A binder for the flagellar biosynthesis protein FliS from Rhodobacterales has to meet two kinds of chemistry on one helical surface. Leucines, valines and a tyrosine offer nonpolar area to bury, but they lie among charged and polar side chains that need either water or a hydrogen-bonding partner. The starting design is a helical minibinder of 75 residues. All structures here, and all judgments of whether a change strengthens, weakens or preserves binding, are computed rather than measured.

Target sequence: MRDKPMNELSPQMIYKRTQATAVPELNDVHDLIYVTLKELHRSLAVLNEKPTFGSDVHNNHSSRALTALYVLQVSLDFDRGGEIATNLFKLYEYCRSQLVGLSTRDESADISTSLTIITELLDAWKRIK

Starting binder: MSVFEKAERLERKIDRVLEKAEGKNPQEVRLRVIAILMELLEGQSDDDSEESKAAIEEAEEALDELAEELDEEAQ

The predicted pose of the binder on its target:
Amino acid sequence: MRDKPMNELSPQMIYKRTQATAVPELNDVHDLIYVTLKELHRSLAVLNEKPTFGSDVHNNHSSRALTALYVLQVSLDFDRGGEIATNLFKLYEYCRSQLVGLSTRDESADISTSLTIITELLDAWKRIK
Amino acid sequence: MSVFEKAERLERKIDRVLEKAEGKNPQEVRLRVIAILMELLEGQSDDDSEESKAAIEEAEEALDELAEELDEEAQ
């Protein structure tokens, strides 16, 4: 049984569609981002162990990491942030470019740097709340 | 279709939905897109490619339905 009932739009996701910027709704977004960062971190850690290209492990974790990045990037549009949101978007784009490189066998792709970035972001995200 | 090609197709569908939401209720649409992607993330298997493929297809179908809904609201 899933821990996150996505099929109803969780209370955090529904956070008053027209009033999503209220303080309680910000806490819900914080939790969603935290969970998503943890899932991204987990898949990057697996990929950093260099599973065989084309294996189910490689393919599934690459897809999961890309999905997590899409959630994180779409979530940034709710914040309409200044420099912080712009910097986060650039970090997510870097991570995505390395995952694309890995999936196309680009020898310069570097998952270890992406893993480090996401680890530091995850740690910082915990401290904000 | 490769992981990269599937990811690009998914991205195009997301972008299309968000573009259609421009000038309507973009925050509501963003929440619905996030819900679809979180369902996808939860359904993608670590080691079962058939389960992951089914989850991707469901997400793409949901994004297509959302795009159609937005087109109907514009009429």
């Amino acid at each position: 049984m899933r821990d996150k009932p996505m099929n109803e739009l969780s209370p955090q996701m529904i956070y008053k569609r027209t009033q999503a910027t209220a303080v309680p709704e910000l806490n819900d977004v914080h939790d969603l981002i935290y969970v998503t960062l943890k899932e991204l971190h987990r898949s990057l850690a697996v990929l950093n162990e260099k599973p065989t290209f084309g294996s189910d492990v490689h393919n599934n974790h690459s897809s999961r990491a890309l999905t997590a990045l899409y959630v994180l990037q779409v979530s940034l549009d709710f914040d309409r942030g200044g420099e912080i949101a712009t910097n986060l978007f650039k970090l997510y784009e870097y991570c995505r470019s390395q995952l694309v490189g890995l999936s196309t066998r680009d020898e310069s792709a570097d998952i270890s740097t992406s893993l480090t970035i996401i680890t530091e972001l995850l740690d910082a995200w915990k401290r904000i709340k | 279709m490769s992981v990269f090609e599937k990811a690009e197709r998914l991205e195009r569908k997301i972008d299309r939905v968000l573009e259609k939401a421009e000038g309507k209720n973009p925050q509501e649409v963003r929440l619905r897109v996030i819900a679809i992607l979180m369902e996808l993330l939860e359904g993608q298997s670590d080691d079962d490619s058939e389960e992951s493929k089914a989850a991707i297809e469901e997400a793409e179908e949901a994004l297509d339905e959302l795009a159609e809904e937005l087109d109907e609201e514009a009429q």

Each trial alters the baseline, meaning the best design so far, and is compared with it. Changes are always in the binder, and residues of FliS are marked as the target's.

## Trial 1: Positions 7 and 31

With Ala7Val in helix 1 and Leu31Met in helix 2, the design is predicted to bind much more weakly. Ala7 makes a backbone hydrogen bond to target Tyr70, whereas Val7 packs against target Ser63 and Leu66. Leu31 rests on target Phe78, but Met31 finds no steady partner, and binder Leu10 also leaves the tyrosine. Disturbed contacts with these two rings may explain the loss, though neither change is tested alone. Both are discarded.

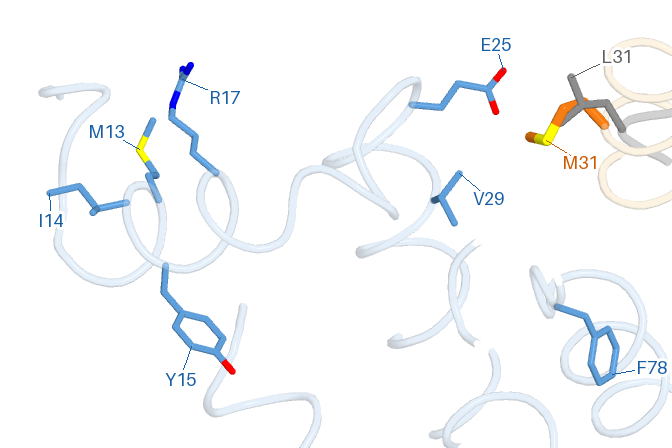
Leu31Met near target Phe78, Val29 and Tyr15, with the old side chain in gray, the new one in orange and target residues in blue. Only one of the repeated predictions is pictured each time, with dashes for its possible hydrogen bonds; the text counts only contacts that most of the models share.

## Trial 2: Positions 7, 35 and 42

Ala7Val now comes with Ala35Arg and Glu42Leu in helix 2, and predicted binding is weaker. Val7 again trades the bond to target Tyr70 for packing on target Leu66. Positions 35 and 42, previously without steady contacts, gain little: Arg35 grazes target Thr21, and Leu42 brushes the patch around target Val35. The binder shifts on the surface, and these light contacts apparently fail to repay what is lost. The baseline stands.

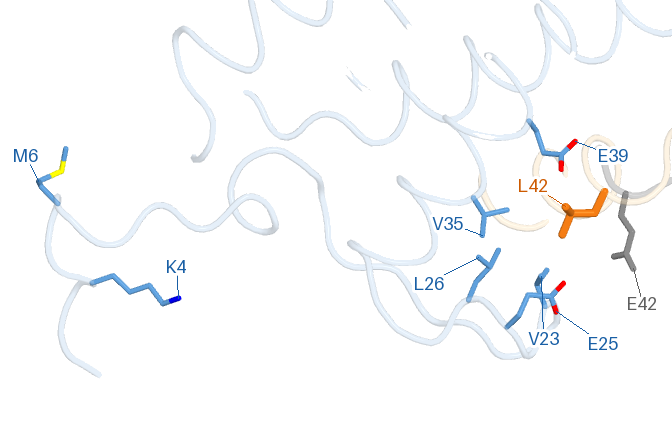
Glu42Leu beside target Val23, Leu26, Val35 and Glu39.

## Trial 3: Positions 37, 38 and 42

Leu37Tyr, Met38Gln and Glu42Arg, all in helix 2, make predicted binding far weaker. Leu37 lies against target Tyr70 and Val71; the larger Tyr37 keeps the valine but otherwise meets target Thr36, Thr67 and Ala68. Met38 spans target Leu32 and Val71, while Gln38 holds only the leucine. Position 42 stays unengaged. The binder is displaced, plausibly because added bulk and polarity suit this nonpolar patch poorly, and nothing is kept.

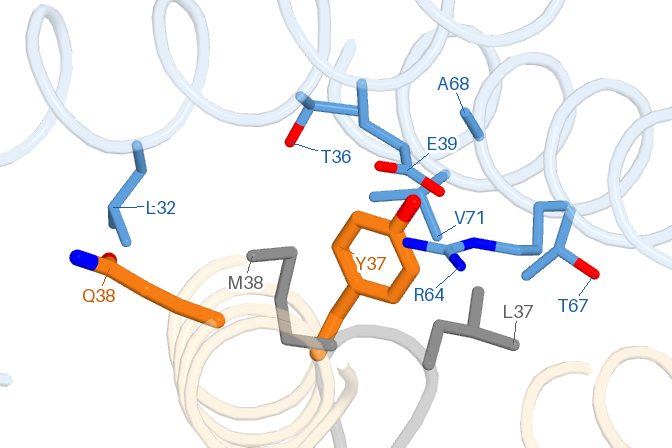
Leu37Tyr and Met38Gln among target Leu32, Thr36, Thr67, Ala68 and Val71.

## Trial 4: Positions 38, 40 and 52

Combining Met38Ala and Leu40Phe in helix 2 with Ser52Thr in helix 3 also gives much weaker predicted binding. Ala38 touches target Val35 in place of Leu32 and Val71, and Phe40 only skims target Thr67, against which Leu40 packs. Thr52 sits more firmly on target Asn60 than the serine does, but the binder moves overall. Shrinking one side chain while enlarging another may spoil the fit of helix 2. The changes are dropped.

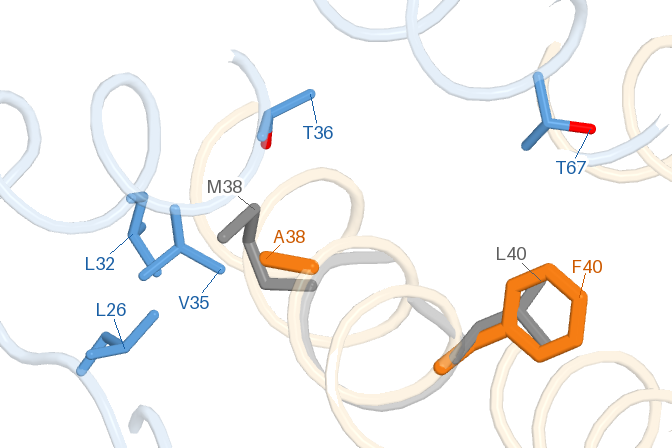
Met38Ala and Leu40Phe near target Leu32, Val35 and Thr67, with the old binder laid onto the new pose.

## Trial 5: Positions 30, 35 and 44

The variant carrying Arg30Asn, Ala35Phe and Gln44Leu is predicted to bind more weakly. In helix 2, Arg30 forms a salt bridge with target Asp77 and leans on target Phe78; the short, neutral Asn30 meets target Val74 instead. In the loop, Leu44 keeps the backbone bond to target Arg64 but cannot reproduce glutamine's hydrogen bond to target Thr67. Phe35 makes no lasting contact. The lost polar interactions are a likely cost, and the starting design remains the baseline.

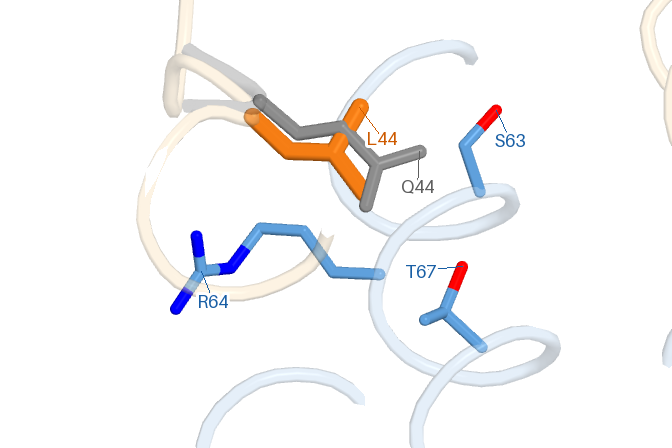
Gln44Leu next to target Ser63, Arg64 and Thr67.

## Trial 6: Positions 11 and 49

With Glu11Pro in helix 1 and Ser49Thr in helix 3, the design is predicted to bind more tightly. Pro11 gives up a salt bridge to target Arg96 but still packs against target Tyr70. Thr49 retains serine's hydrogen bond to target Asp56 and adds one to target Asn60, while binder Phe4 gains target Ser62 and Leu66. Proline usually strains a helix, yet here it might help helix 1 settle differently; the added hydrogen bond could equally be responsible. Both changes enter the baseline.

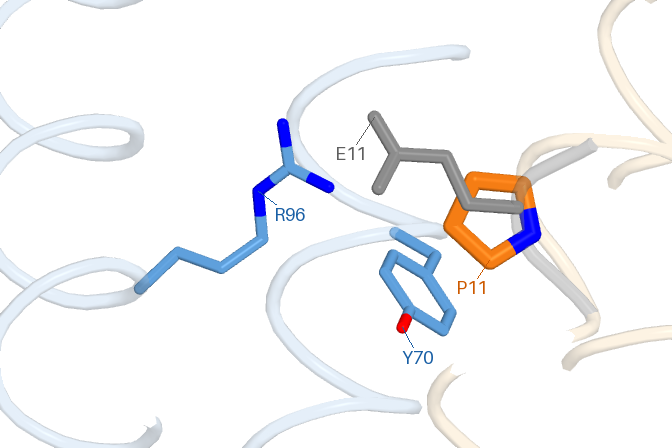
Glu11Pro with target Tyr70 and Arg96.

## Trial 7: Positions 3, 4 and 47

Val3Ser and Phe4Gln in helix 1, together with Asp47Tyr in the loop, weaken predicted binding. Val3 contacts target Asn59 and Ser63, and Phe4 covers a patch including target Leu66, Leu99 and Val100. Neither polar replacement holds a steady contact, and position 47 stays marginal. This suggests that the start of helix 1 contributes by burying nonpolar surface. The baseline is retained.

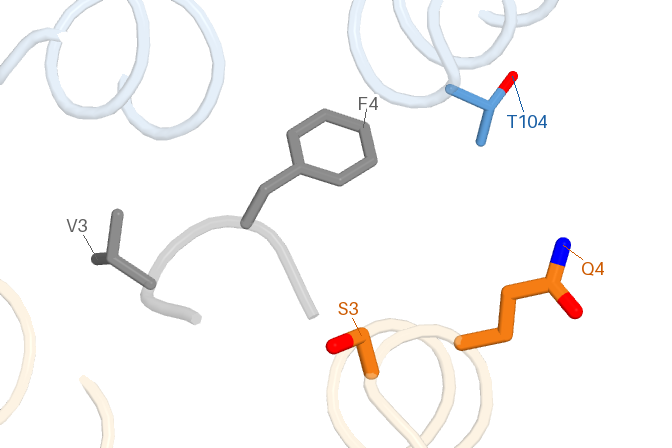
Phe4Gln and Val3Ser with target Thr104, the old binder being laid onto the new pose.

## Trial 8: Positions 4, 40 and 41

After Phe4Thr, Leu40Asn and Leu41Lys, predicted binding is far weaker. In the baseline, Phe4 fills its nonpolar patch, Leu40 touches target Thr67, and Leu41 nestles among target Glu39, Arg64, Thr67 and Ala68. The variant cannot be placed reliably, so its contacts are unknown. Replacing hydrophobic side chains on both helices probably removes too much packing, and none of the changes survives.

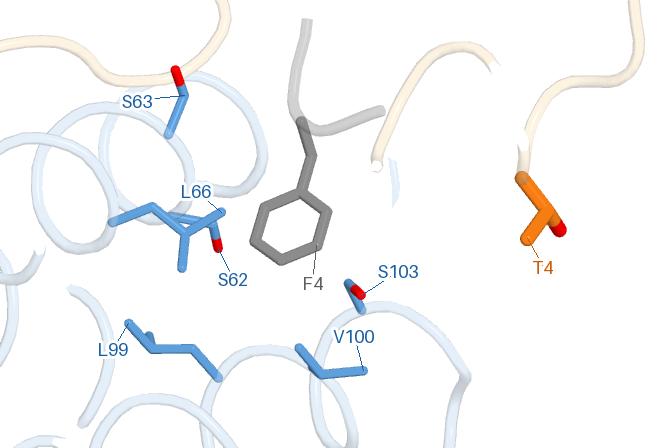
Phe4Thr near target Leu66, Leu99 and Val100, with the variant laid onto the earlier design's pose.

## Trial 9: Positions 38 and 44

Met38Leu and Gln44Met leave predicted binding about the same. Leu38 preserves the packing against target Leu32 and Val71 and also reaches the target's own Pro11. Met44 replaces hydrogen bonds to target Ser63 and Thr67 with packing on those residues, keeping the backbone bond to target Arg64. Side chains of similar size seem able to cover the same ground here, but without a gain they are not adopted.

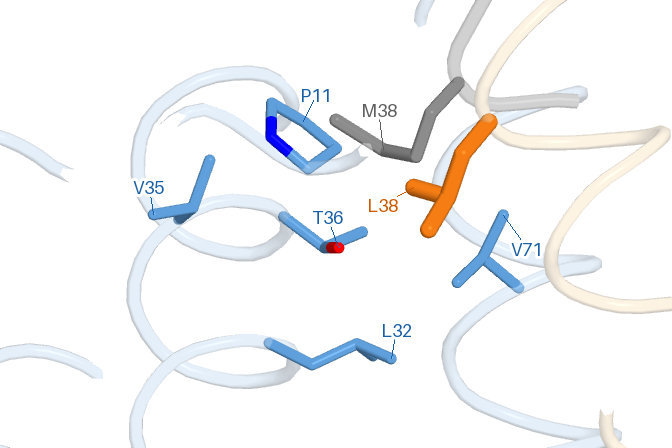
Met38Leu among target Pro11, Leu32, Val35 and Val71.

## Trial 10: Positions 7 and 44

Given Ala7Glu and Gln44Trp, the binder is predicted to bind much more weakly. Ala7 sits close enough to target Tyr70 for a backbone hydrogen bond, and Gln44 bonds to target Ser63, Arg64 and Thr67. No trustworthy arrangement emerges for the variant. A buried charge at 7 or a crowded ring at 44 could be at fault, and both are rejected.

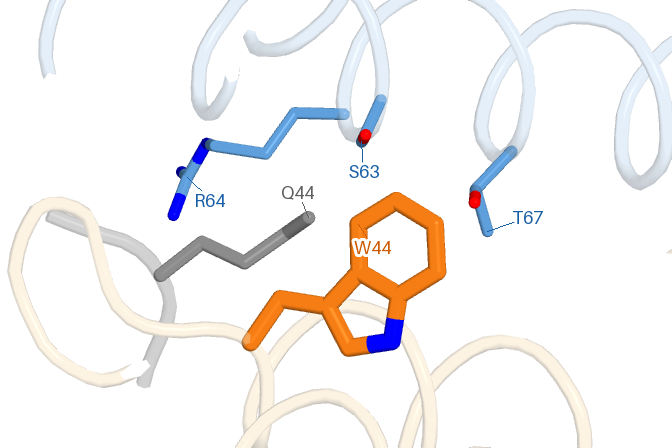
Gln44Trp alongside target Ser63, Arg64 and Thr67.

## Trial 11: Positions 30 and 41

Arg30Asn paired with Leu41His makes predicted binding far weaker. In this baseline Arg30 merely brushes target Val74, as does Asn30. His41 keeps target Glu39, Thr67 and the backbone bond to target Arg64, but loses leucine's packing against that arginine and target Ala68. The contacts point toward position 41, where a polar ring may fit worse than a branched aliphatic chain, although the pairing prevents proof. The baseline holds.

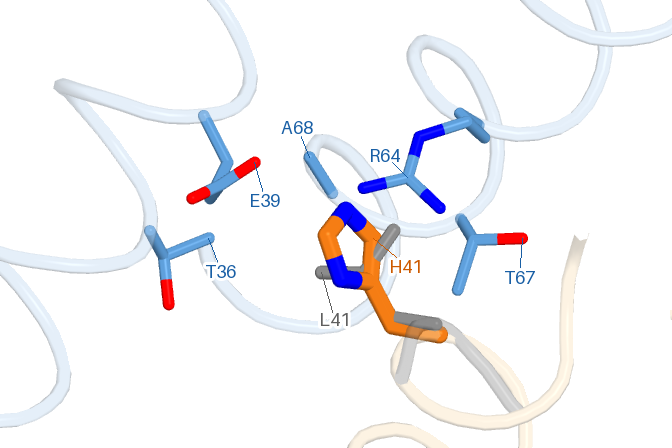
Leu41His surrounded by target Thr36, Glu39, Arg64, Thr67 and Ala68.

## Trial 12: Positions 7, 35 and 38

Ala7Val and Ala35Arg now come with Met38Phe, and predicted binding is stronger. This time Val7 keeps the backbone bond to target Tyr70 while packing against that ring and target Leu66 and Thr67. Phe38 retains target Leu32 and exchanges target Val71 for Val35, binder Leu41 gains target Thr36, and Arg35 has no stable partner. Val7 also appears in trials 1 and 2, so its value may depend on the surrounding sequence. All three changes are carried forward, with the credit unresolved.

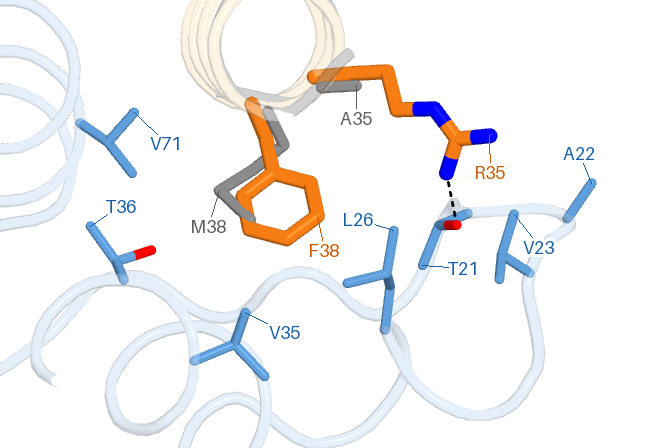
Met38Phe and Ala35Arg near target Val23, Leu26, Val35 and Val71.

## Trial 13: Positions 11 and 35

With Pro11Arg and Arg35Ala, predicted binding is essentially unchanged. Arg11 still packs on target Tyr70 and forms a salt bridge to target Glu93, but it also approaches the like-charged target Arg96, so attraction and repulsion may cancel. Ala35 lightly touches target Ala22 and Val23. Neither proline at 11 nor arginine at 35 appears indispensable, though both stay in the baseline.

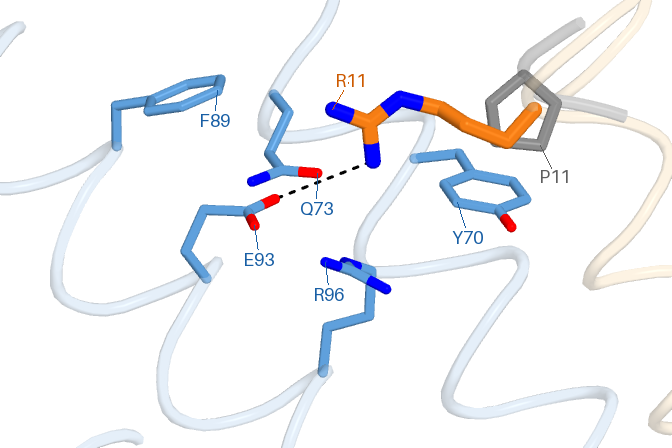
Pro11Arg with target Tyr70, Glu93 and Arg96.

## Trial 14: Positions 35 and 38

Arg35Phe and Phe38Trp yield a design predicted to bind more weakly. Unlike the arginine, Phe35 finds partners, namely target Pro11, Ile14, Tyr15 and Leu32. Trp38 leaves that leucine and spreads toward target Thr36 and Glu39, while binder Leu41 loses target Thr36 and binder Thr49 loses its bond to target Asn60. The larger ring may be intruding on Leu41's space, outweighing the new contacts. Neither change is kept.

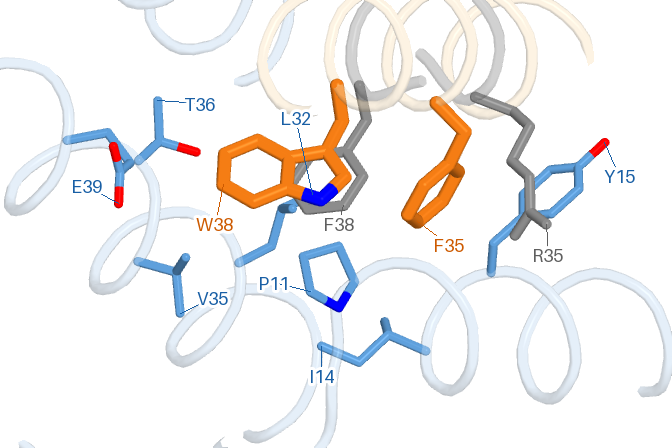
Phe38Trp and Arg35Phe among target Pro11, Tyr15, Leu32, Thr36 and Glu39.

## Trial 15: Positions 34 and 38

Ile34Val and Phe38Met, both in helix 2, make little difference to predicted binding. Val34 holds target Val74 but no longer reaches target Ser75, and Met38 returns to target Leu32 and Val71. Both positions seem to accept some variety of hydrophobic side chains, which cautions against crediting Phe38 alone for trial 12. The baseline keeps Ile34 and Phe38.

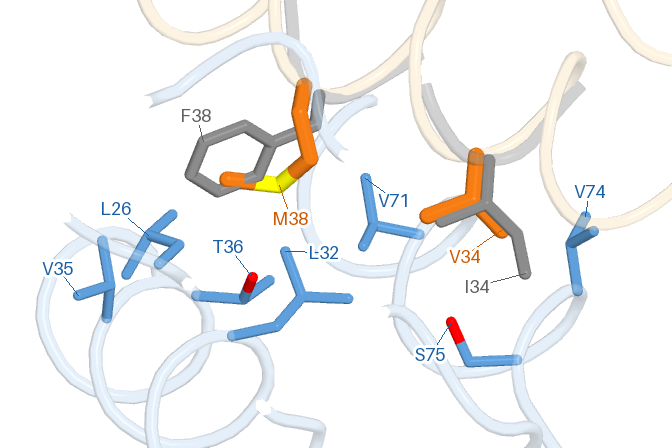
Phe38Met and Ile34Val beside target Leu32, Val71, Val74 and Ser75.

## Trial 16: Positions 3, 8 and 46

A design with Val3Ile, Glu8Gln and Asp46Asn is predicted to bind about as tightly as the baseline. In helix 1, Ile3 adds target Asn60 to valine's contacts, and Gln8 settles on target Leu66, which glutamate only grazes. In the loop, Asn46 forfeits salt bridges to target Arg42 and Arg64 but hydrogen-bonds to the latter. Better packing might offset the lost charge pairing, or those bridges may be worth little. The changes are set aside.

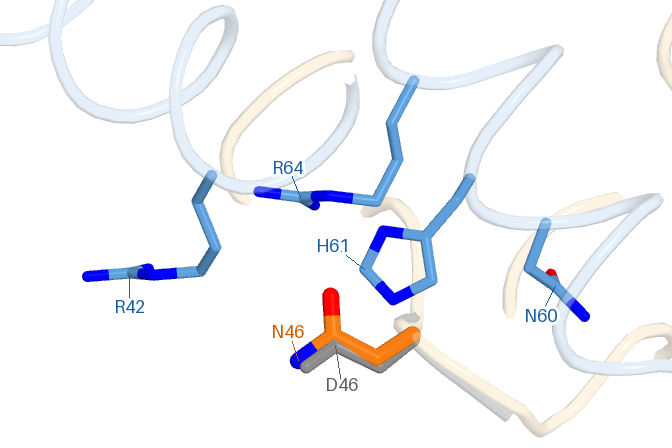
Asp46Asn near target Arg42, Asn60, His61 and Arg64.

## Trial 17: Positions 8 and 30

Under Glu8Val and Arg30Leu, predicted binding is weaker. Position 8 remains peripheral. Leu30 packs against target Asp77 and Phe78 but cannot donate arginine's hydrogen bond to the backbone of target Val74. Elsewhere, binder Phe4 loses target Leu99, and binder Val7 stops packing on target Tyr70. Either the missing bond or the loosening of helix 1 could account for the result, and the baseline stays.

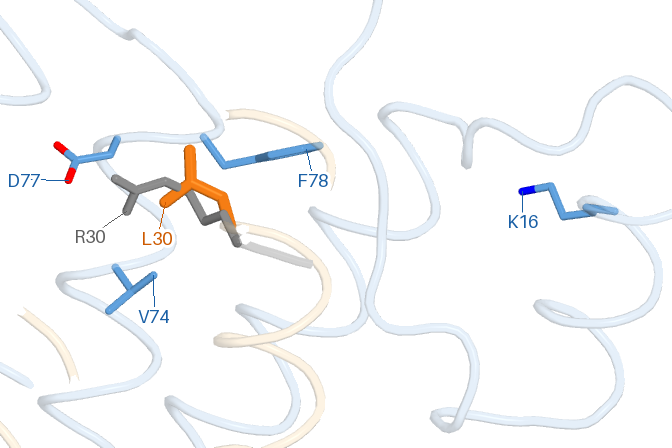
Arg30Leu with target Lys16, Val74, Asp77 and Phe78.

## Trial 18: Positions 34 and 41

Ile34Trp and Leu41Ala together lower predicted binding. Trp34 extends isoleucine's contacts with target Val74 and Ser75 to target Leu32 and Val71. Ala41, however, scarcely reaches target Arg64 and Thr67, losing leucine's broad packing and its backbone hydrogen bond. Extra bulk at 34 apparently does not compensate for the space left at 41, and the pair is discarded.

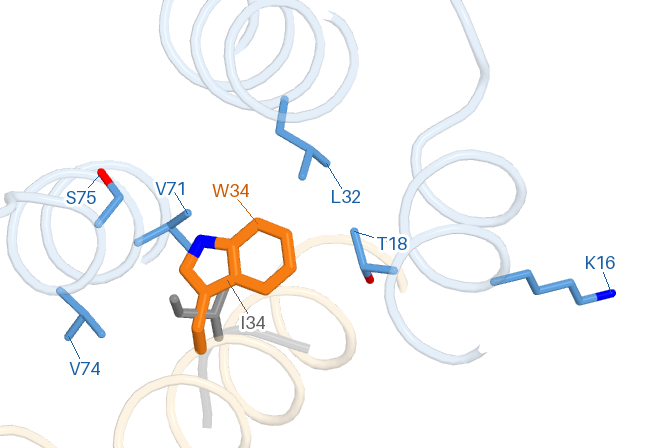
Ile34Trp against target Leu32, Val71, Val74 and Ser75.

## The resulting design

The best design is the one from trial 12, carrying Ala7Val, Glu11Pro, Ala35Arg, Met38Phe and Ser49Thr. It is predicted to bind much more tightly than the start, and its modelled interface is a confident one.

Final binder: MSVFEKVERLPRKIDRVLEKAEGKNPQEVRLRVIRILFELLEGQSDDDTEESKAAIEEAEEALDELAEELDEEAQ

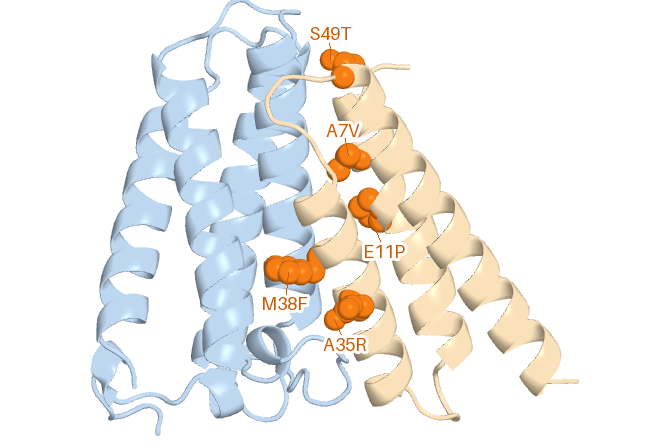
The whole final complex, with the target in pale blue, the binder in pale orange and side chains that differ from the start as orange spheres.

## What this target wants

The predictions favor hydrophobic packing from two binder helices. On helix 1, that means a large nonpolar residue such as Phe4 over target Leu66, Leu99 and Val100, valine or isoleucine at 3, and a compact, uncharged residue at 7 that preserves the backbone bond to target Tyr70. On helix 2, it means isoleucine or valine at 34, leucines at 37 and 40, and methionine, leucine or phenylalanine at 38 against target Leu32. Leu41 looks especially important, since every variant replacing it is predicted to bind more weakly, although always alongside other changes.

Around this core, the favored design supplies polar partners: Arg30 for the backbone of target Val74, Gln44 for target Arg64 and Thr67, Asp46 for target Arg42 and Arg64, and Thr49 for target Asp56 and Asn60. There is some latitude, with methionine tolerated at 44, asparagine at 46 and arginine at 11. The predictions argue against polar or very small replacements in the hydrophobic core, against removing Arg30, and against oversized rings at 37, 38, 40 or 44, even where they promise new contacts.